Side-chain swaps in a minibinder against a large polyvalent protein-associated domain-containing protein

A leucine on a target helix sits among the binder's aromatic and arginine side chains at the site examined here. The target is a large polyvalent protein-associated domain-containing protein from candidate phyla bacteria, possibly a single domain of it. All structures and binding outcomes are predicted from models of the complex, not measured.

Target sequence: MGQSTTQMITQAKHLYQSIGSVYCPAIKTVVVFNRYGYNHLIYDGHGHRRGEQNIKRRLHLLSTALTVVEKSKAVRKKDKATIRVNGKIRKVIYFEICLSLKTNHQKHDVTVVMRKFEIGQPHFYTVRSNYKSQNKTKKP

Starting binder sequence: QKEREERRRRIRERAEAILKELIERAKTMSEKDIEEEARKVFESLTDEERLIFLRLLFRNPENMDLFFIFLKVWTEVQ

This is the structural model for those sequences.
């Protein structure tokens, strides 16, 4: 039972590592898929491993994130920030790109956030899908 | 290094051909039949070839249903 999910996660990690980097036309450079982005796929904000269906959903989002990185032509939002990482203050730039995609017979606005420290290449940070959720009790 | 890159390219090309044929056949197959076909394919492949195959599926969001079938099969044939 838990062994099957653990095996899936191991194979998903190998898959993620094999991405390496992807050229992003919107920012005219490569984007690295490193541990910062990987951790959001598998673990929640408290370090607990996500359930199998949640991981599958996030792997699907990662597949769409690759398409967004490769095909988006413009940065939608660029934000500069100062964050604390390991007790040190660091300056970062966030790049937000978006693409409308059709997956699982539904249209989604898929947003990818990439992050760059002062030194180094930008890296994949997170992905989200912005399709309209239906209220299951809607039309009261 | 050049020979490694050429071998990897040949593996990718073979995997692409197998995948292209399977995607067309899968349009008329049940999920159970697809699982059995995937099992037969993966049993004959090395782990390197399996990873390349999964990566090809993963690179196209339209193939994600098939991707999860093959991912499940990979964990079972280990």
């Amino acid at each position: 039972m838990g062994q099957s999910t653990t095996q899936m996660i191991t194979q998903a990690k190998h898959l993620y590592q094999s991405i390496g980097s992807v050229y992003c036309p919107a920012i005219k450079t490569v984007v690295v898929f490193n541990r910062y982005g990987y951790n959001h796929l598998i673990y929640d904000g408290h370090g607990h491993r996500r359930g199998e269906q949640n991981i599958k959903r996030r792997l699907h989002l990662l597949s769409t994130a690759l398409t967004v990185v490769e095909k988006s032509k413009a940065v939608r939002k660029k934000d500069k920030a100062t964050i604390r990482v390991n007790g040190k203050i660091r300056k970062v730039i966030y790049f937000e790109i978006c693409l409308s995609l059709k997956t699982n017979h539904q249209k989604h606005d898929v947003t990818v956030v990439m992050r760059k420290f002062e030194i180094g290449q930008p890296h994949f940070y997170t992905v989200r899908s912005n399709y309209k959720s239906q209220n299951k009790t809607k039309k009261p | 290094q050049k020979e490694r890159e050429e071998r990897r390219r040949r593996i990718r090309e073979r995997a692409e051909a197998i995948l292209k044929e399977l995607i067309e056949r899968a349009k008329t197959m049940s999920e159970k039949d697809i699982e059995e076909e995937a099992r037969k394919v993966f049993e004959s492949l090395t782990d390197e070839e399996r990873l390349i195959f999964l990566r090809l599926l993963f690179r196209n969001p339209e193939n994600m249903d098939l991707f999860f079938i093959f991912l499940k099969v990979w964990t079972e044939v280990q």

The 78-residue binder meets the target mainly through its third and fourth helices and the loop between them. Every swap is made in the binder, and each round is compared with the parent sequence, the best design up to that point.

Round 1 combines p.Phe58Leu and p.Trp74Leu. In the third helix, Phe58 lies against target Leu15, Leu62, Ser63 and Leu66, while Trp74, in the fourth, touches target Gln11. With both swaps, the binder's predicted hold tightens, and both are carried forward. The leucines keep the same partners, while binder Leu54 reaches target Leu15 and binder Arg55 hydrogen-bonds to target Ser18. A smaller residue at 58 may let its helix settle closer, although neither swap is isolated.

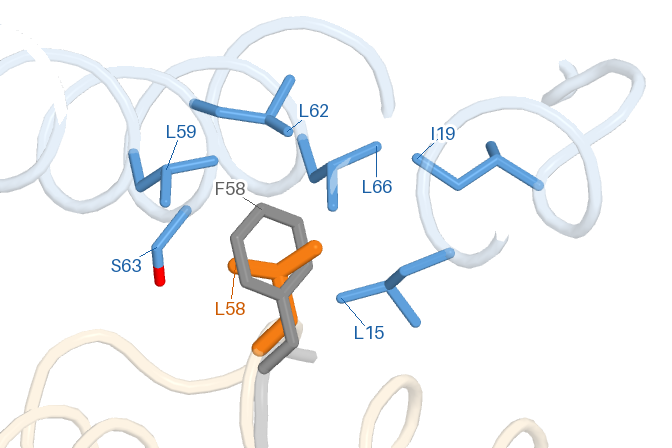
The p.Phe58Leu swap near target Leu15, Leu62, Ser63 and Leu66, with the old side chain gray, the new one orange and target residues blue. In every panel, a dashed line is a polar contact in that particular model; the discussion ignores those that don't recur across predictions.

Round 2 makes p.Leu54Ile, at a third-helix residue resting on target Leu15. The modelled variant is seemingly a far weaker binder and is dropped. No reliable placement on the target emerges. Isoleucine branches next to the backbone and may crowd its neighbours or disturb the helix.

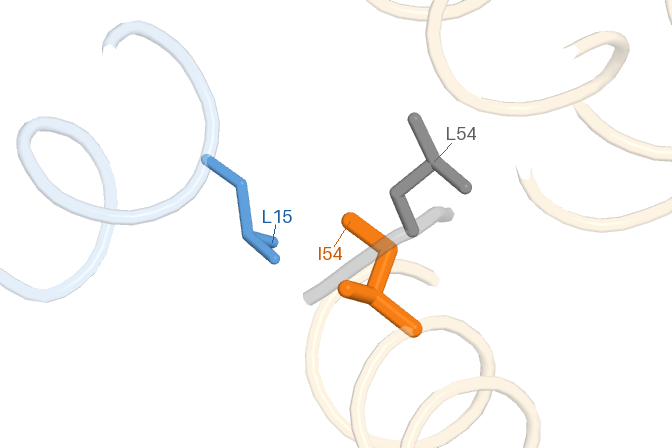
The p.Leu54Ile swap beside target Leu15.

Round 3 makes p.Leu71Phe in the fourth helix, where the leucine touches target Met8. Relative to the parent sequence, this gives a better predicted binder, and the swap is kept. The ring adds contacts with target Gln11, Ala12 and Leu59. It probably fills a largely nonpolar hollow more completely, outweighing contacts lost elsewhere, including those of binder Leu54 and Arg55 with target Leu15.

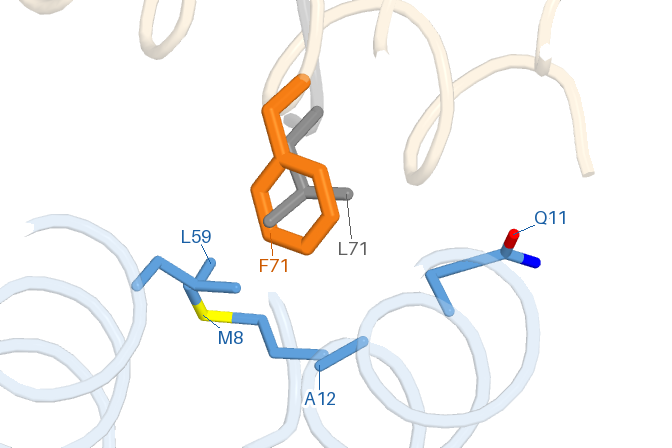
The p.Leu71Phe swap with target Met8, Gln11, Ala12 and Leu59.

Round 4 combines p.Arg59Lys, p.Pro61Leu and p.Phe71Met. Binder Arg59 forms a salt bridge with target Glu70, the loop residue Pro61 rests on target Thr64 and Thr67, and Phe71 occupies the hollow just described. The predicted hold loosens sharply, and the swaps are discarded. The model finds no dependable binding arrangement. Losing the ring or the proline's restraint on the loop could be responsible, but the effects cannot be separated.

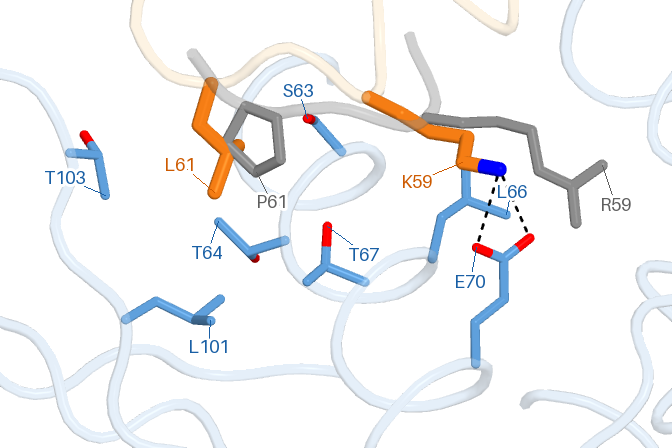
The p.Pro61Leu and p.Arg59Lys swaps near target Thr64, Thr67, Glu70 and Thr103.

Round 5 makes p.Leu74Ile, where the leucine contacts target Gln11. The modelled variant seems to bind about as well, so the parent sequence stands. Isoleucine touches the same glutamine, suggesting that this contact is indifferent to where the side chain branches.

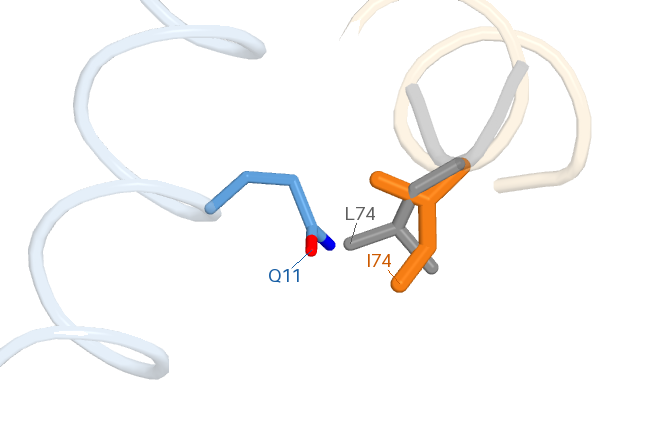
The p.Leu74Ile swap beside target Gln11.

Round 6 pairs p.Asp65Glu with p.Leu74Trp. Binder Asp65, in the fourth helix, has no lasting target contact, and Leu74 touches target Gln11. The pair yields a better predicted binder and is retained. Glu65 still has no regular partner, but the restored tryptophan spans target Gln11, His14 and Leu15. Its broad ring is a plausible contributor, though it is not tested alone and its earlier removal also accompanied a gain.

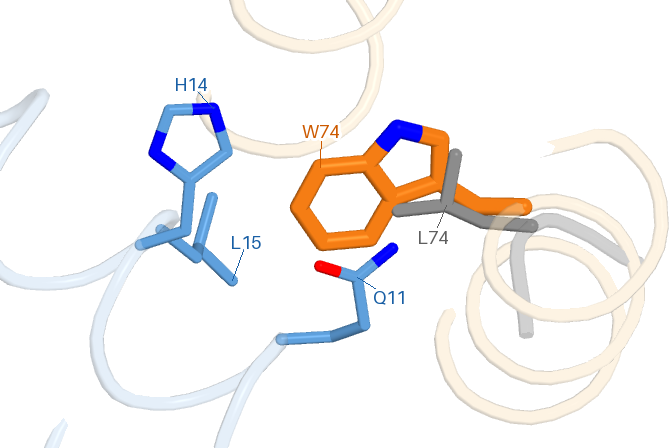
The p.Leu74Trp swap with target Gln11, His14 and Leu15.

Round 7 combines p.Leu51Phe and p.Leu54Met in the third helix. Leu51 sits against target His14, Leu15 and Ser18, while Leu54 only grazes target Leu15. The computed hold becomes much looser, and neither swap is kept. Phe51 retains its partners, Met54 leans on target Leu15, and binder Thr75 loses touch with target Gln11. These modest shifts do not explain so large a decline.

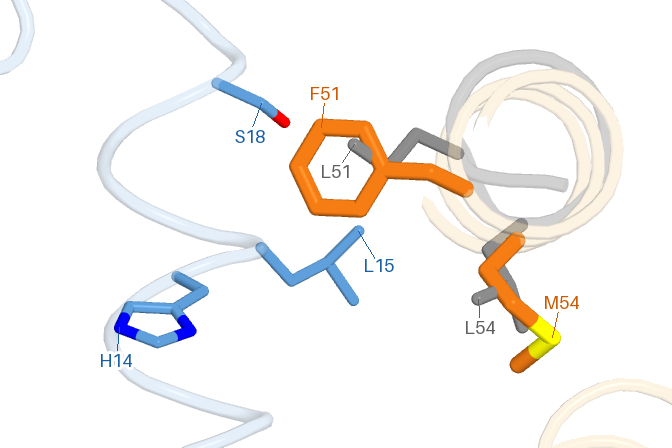
The p.Leu51Phe and p.Leu54Met swaps near target His14, Leu15 and Ser18.

Round 8 introduces p.Leu58Glu, p.Pro61Glu and p.Glu62Lys. Binder Leu58 nestles among target Leu15, Leu62, Ser63 and Leu66. In the loop, Pro61 touches target Thr64 and Thr103, and Glu62 also touches that Thr103. The modelled variant appears to bind far more weakly and is set aside. It cannot be placed with confidence. Burying a carboxylate among leucines is a likely cost, although the loop changes may contribute.

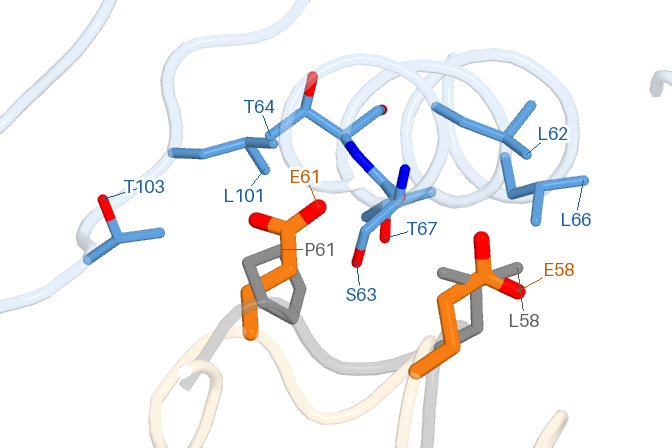
The p.Leu58Glu and p.Pro61Glu swaps, laid onto the earlier design's pose, near target Leu62, Thr64, Leu66 and Thr103.

Round 9 pairs p.Leu58Phe with p.Glu76Arg. Binder Leu58 occupies the same leucine-rich patch, and Glu76, in the fourth helix, makes no consistent target contact. Against the parent sequence, the result is a much poorer predicted binder and is not retained. Phe58 additionally reaches target Leu59 and Arg76 finds no partner, while binder Arg55, Arg59 and Pro61 lose interactions with target Ser18, Thr67 and Thr103, respectively. The ring may prop the helix away, consistent with round 1, but the charge reversal could also matter.

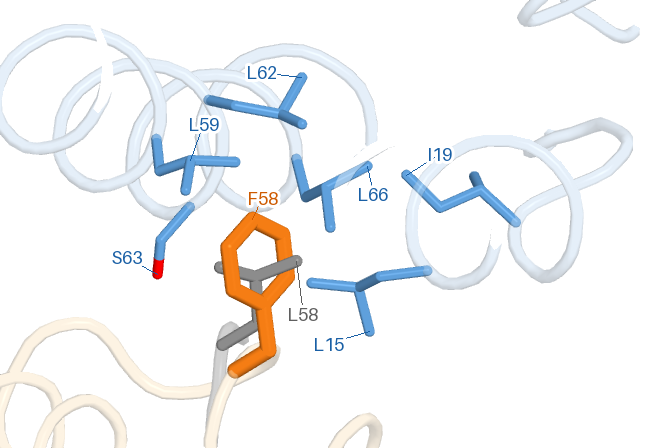
The p.Leu58Phe swap among target Leu15, Leu59, Leu62 and Leu66.

Round 10 makes p.Thr75Val near the end of the fourth helix. The threonine hydrogen-bonds to target Gln3 and touches target Gln11. The predicted hold tightens, and valine enters the parent sequence. It gives up the hydrogen bond but lies against target Gln3, Gln7, Met8 and Gln11, while binder Lys72 gains a salt bridge with target Glu52. A methyl group apparently suits the methionine and the glutamines' carbon stems better than a hydroxyl.

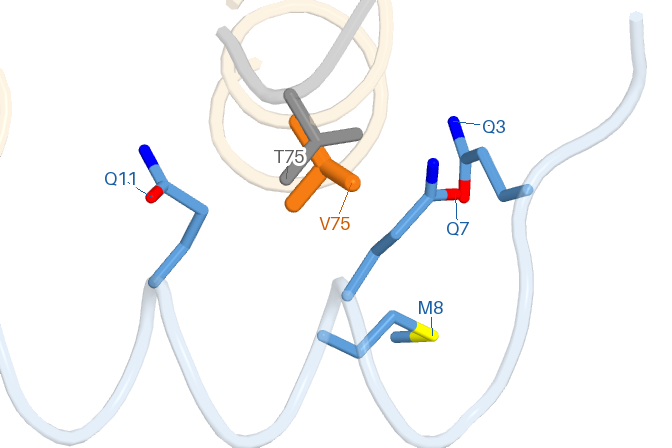
The p.Thr75Val swap with target Gln3, Gln7, Met8 and Gln11.

Round 11 tests p.Leu54Met alone, at a residue that just brushes target Leu15. The modelled variant is seemingly no different as a binder and is not adopted. Methionine makes similarly faint contact, and the salt bridge from binder Lys72 disappears without evident cost. Unlike isoleucine, methionine is unbranched near the backbone, which may explain why it is tolerated here.

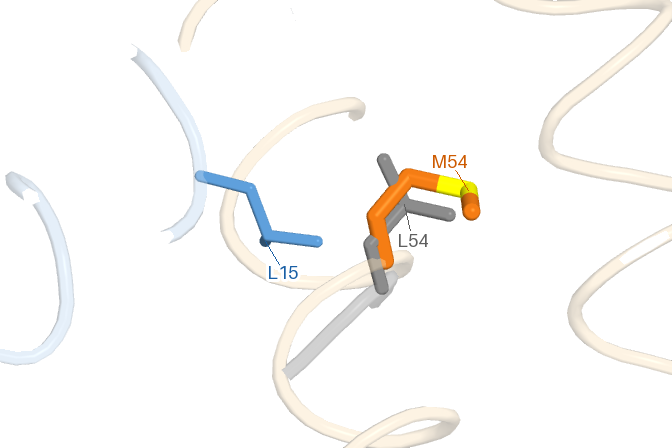
The p.Leu54Met swap beside target Leu15.

Round 12 makes p.Leu56Asn, at a third-helix position without sustained target contact. This gives a poorer predicted binder, so leucine stays. Asparagine does not engage the target either, but binder Met64 and Phe67 lose target Leu59, and the Lys72 salt bridge is lost. A small polar residue that is unfavorable in helices may weaken the binder's own structure.

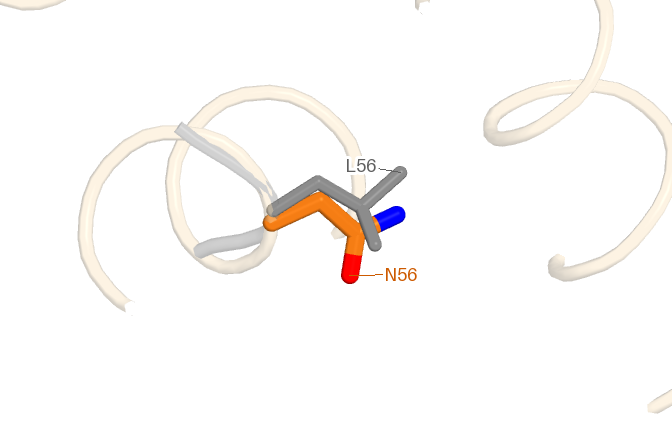
The p.Leu56Asn swap, with no target residue close enough to draw.

Round 13 combines p.Leu51Phe and p.Asn60His. Binder Leu51 contacts target His14, Leu15 and Ser18, and the loop residue Asn60 skims target Ser63. The predicted hold is essentially unchanged, and the parent sequence remains. Both replacements keep those contacts. Since Phe51 and Met54 are each tolerated separately, the decline in round 7 may reflect crowding between them, although the parent sequence has since changed.

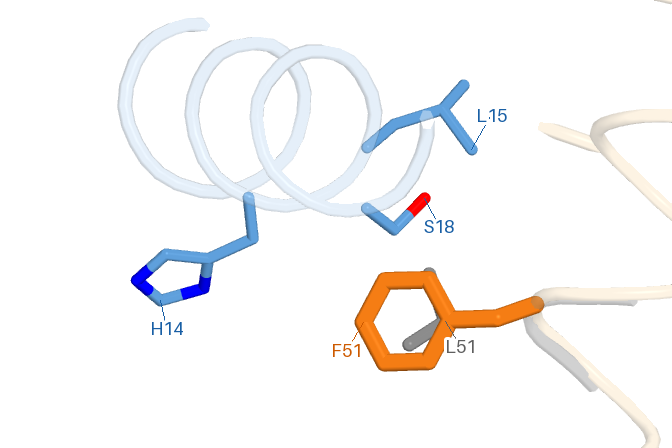
The p.Leu51Phe swap with target His14, Leu15 and Ser18.

Round 14 makes p.Glu48Gln, at a third-helix residue with no regular target partner. The modelled variant appears to bind equally well and is not carried forward. Glutamine also stays clear of the target, so this charge probably matters little.

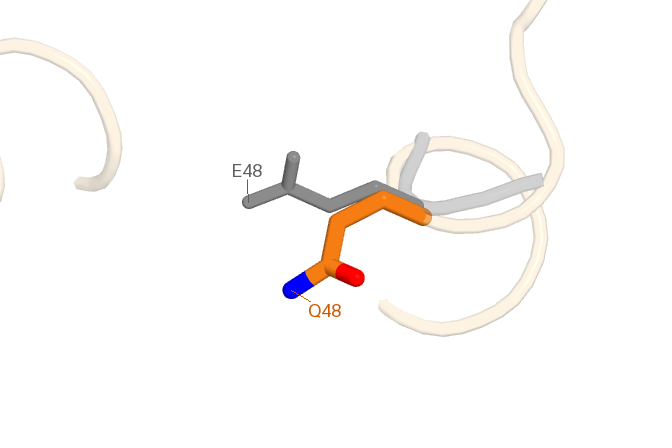
The p.Glu48Gln swap, with no target residue within drawing range.

Round 15 combines p.Ala15Met, p.Glu43Ser and p.Asn63Lys, in the binder's first helix, second helix and interface loop, respectively. None of the old residues steadily touches the target. Together the swaps make a better predicted binder and are kept. The new residues also lack stable contacts, and binder Pro61 replaces Met64 against target Ser63. The contacts do not account for the gain, which could involve internal packing or overall charge.

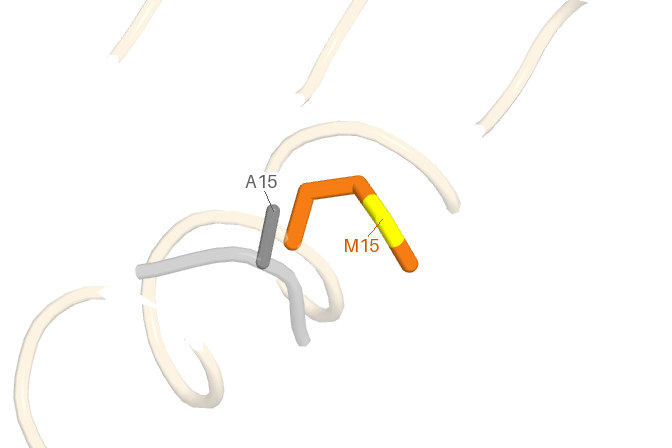
The p.Ala15Met swap, with no target residue near enough to show.

Round 16 makes p.Arg59Ser, where the arginine forms a salt bridge with target Glu70. The computed hold is about the same, and arginine is retained. Serine only brushes target Ser63 and Thr67, but binder Arg55 leaves target Ser18 to pair with Glu70. This handover probably compensates.

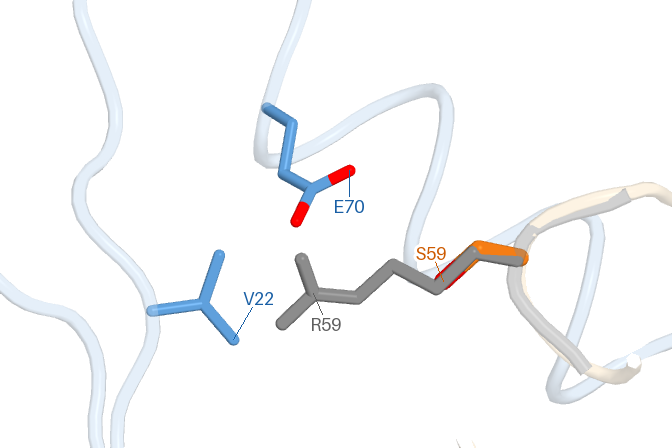
The p.Arg59Ser swap with target Val22 and Glu70.

Round 17 makes p.Val77Leu, at a fourth-helix residue that has no persistent target contact. The modelled variant seems no different as a binder, and valine stays. Leucine finds no partner either, so its added bulk presumably goes unused.

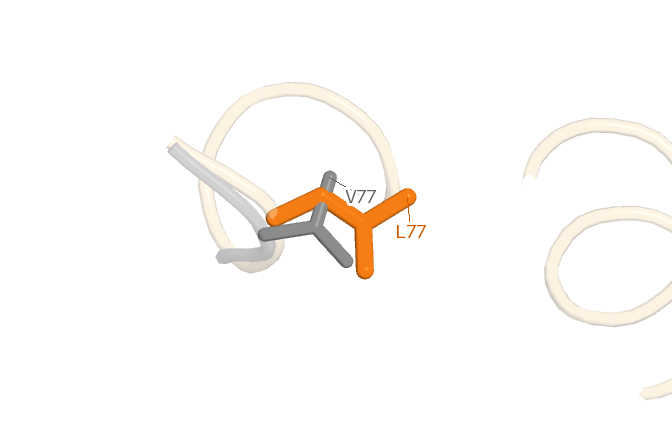
The p.Val77Leu swap, with no target residue close enough to appear.

Round 18 introduces p.Phe67Ile, p.Phe71Leu and p.Glu76Gln in the fourth helix. Both phenylalanines contact target Leu15 and Leu59, Phe71 also covers target Met8, Gln11 and Ala12, and Glu76 grazes target Gln3. Relative to the parent sequence, the result is a far poorer predicted binder and is discarded. Ile67 and Leu71 both lose target Leu15, Leu71 also loses target Leu59, and Gln76 has no steady partner. The smaller side chains probably underfill the interface, in keeping with round 3, though no swap is isolated here.

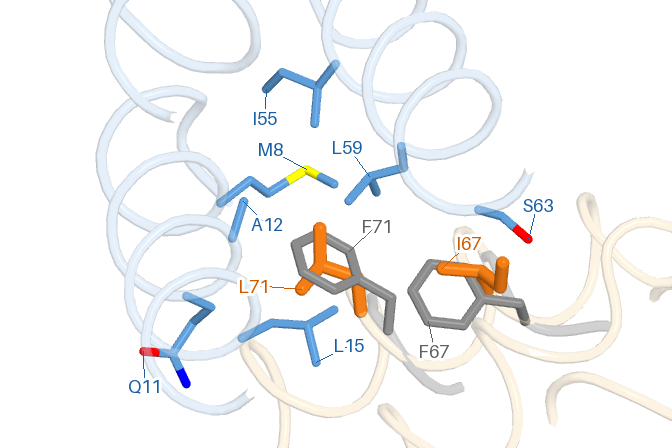
The p.Phe71Leu and p.Phe67Ile swaps near target Met8, Gln11, Ala12, Leu15 and Leu59.

The best design overall comes from round 15 and is predicted to bind far better than the start, with a confidently modelled interface. It carries p.Ala15Met, p.Glu43Ser, p.Phe58Leu, p.Asn63Lys, p.Asp65Glu, p.Leu71Phe and p.Thr75Val, with Trp74 restored.

Final binder sequence: QKEREERRRRIRERMEAILKELIERAKTMSEKDIEEEARKVFSSLTDEERLIFLRLLLRNPEKMELFFIFFKVWVEVQ

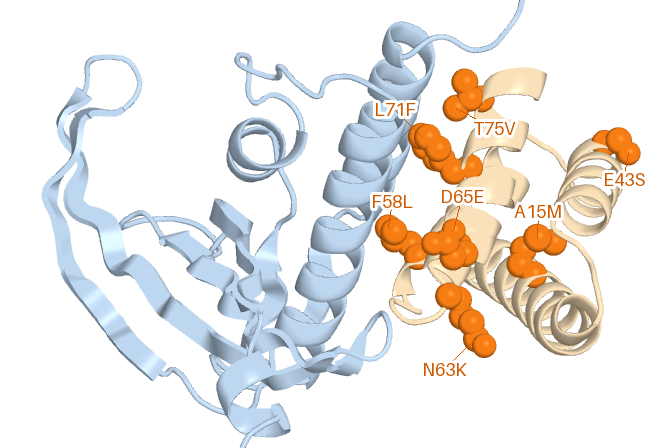
The whole final complex, with the target pale blue, the binder pale orange and side chains that differ from the start as orange spheres.

The predictions favor a binder that closely covers the nonpolar surface around target Met8, Leu15, Leu59, Leu62 and Leu66. The clearest preferences, each from a single swap, are an aromatic ring at binder position 71 and a small nonpolar side chain at 75. Combined swaps also support leucine at 58, phenylalanine at 67, proline at 61 and, more tentatively, tryptophan at 74. Around this core, binder Arg55 hydrogen-bonds to target Ser18, and binder Arg59, Glu65 and Lys72 pair with target Glu70, Lys56 and Glu52, respectively, although the Arg59 and Lys72 bridges appear dispensable.

The predictions disfavor isoleucine at binder position 54, asparagine at 56, and enlarging 51 and 54 together. With less certainty about individual swaps, they also argue against charge or extra bulk at 58, replacing Pro61, and shrinking the rings at 67 and 71.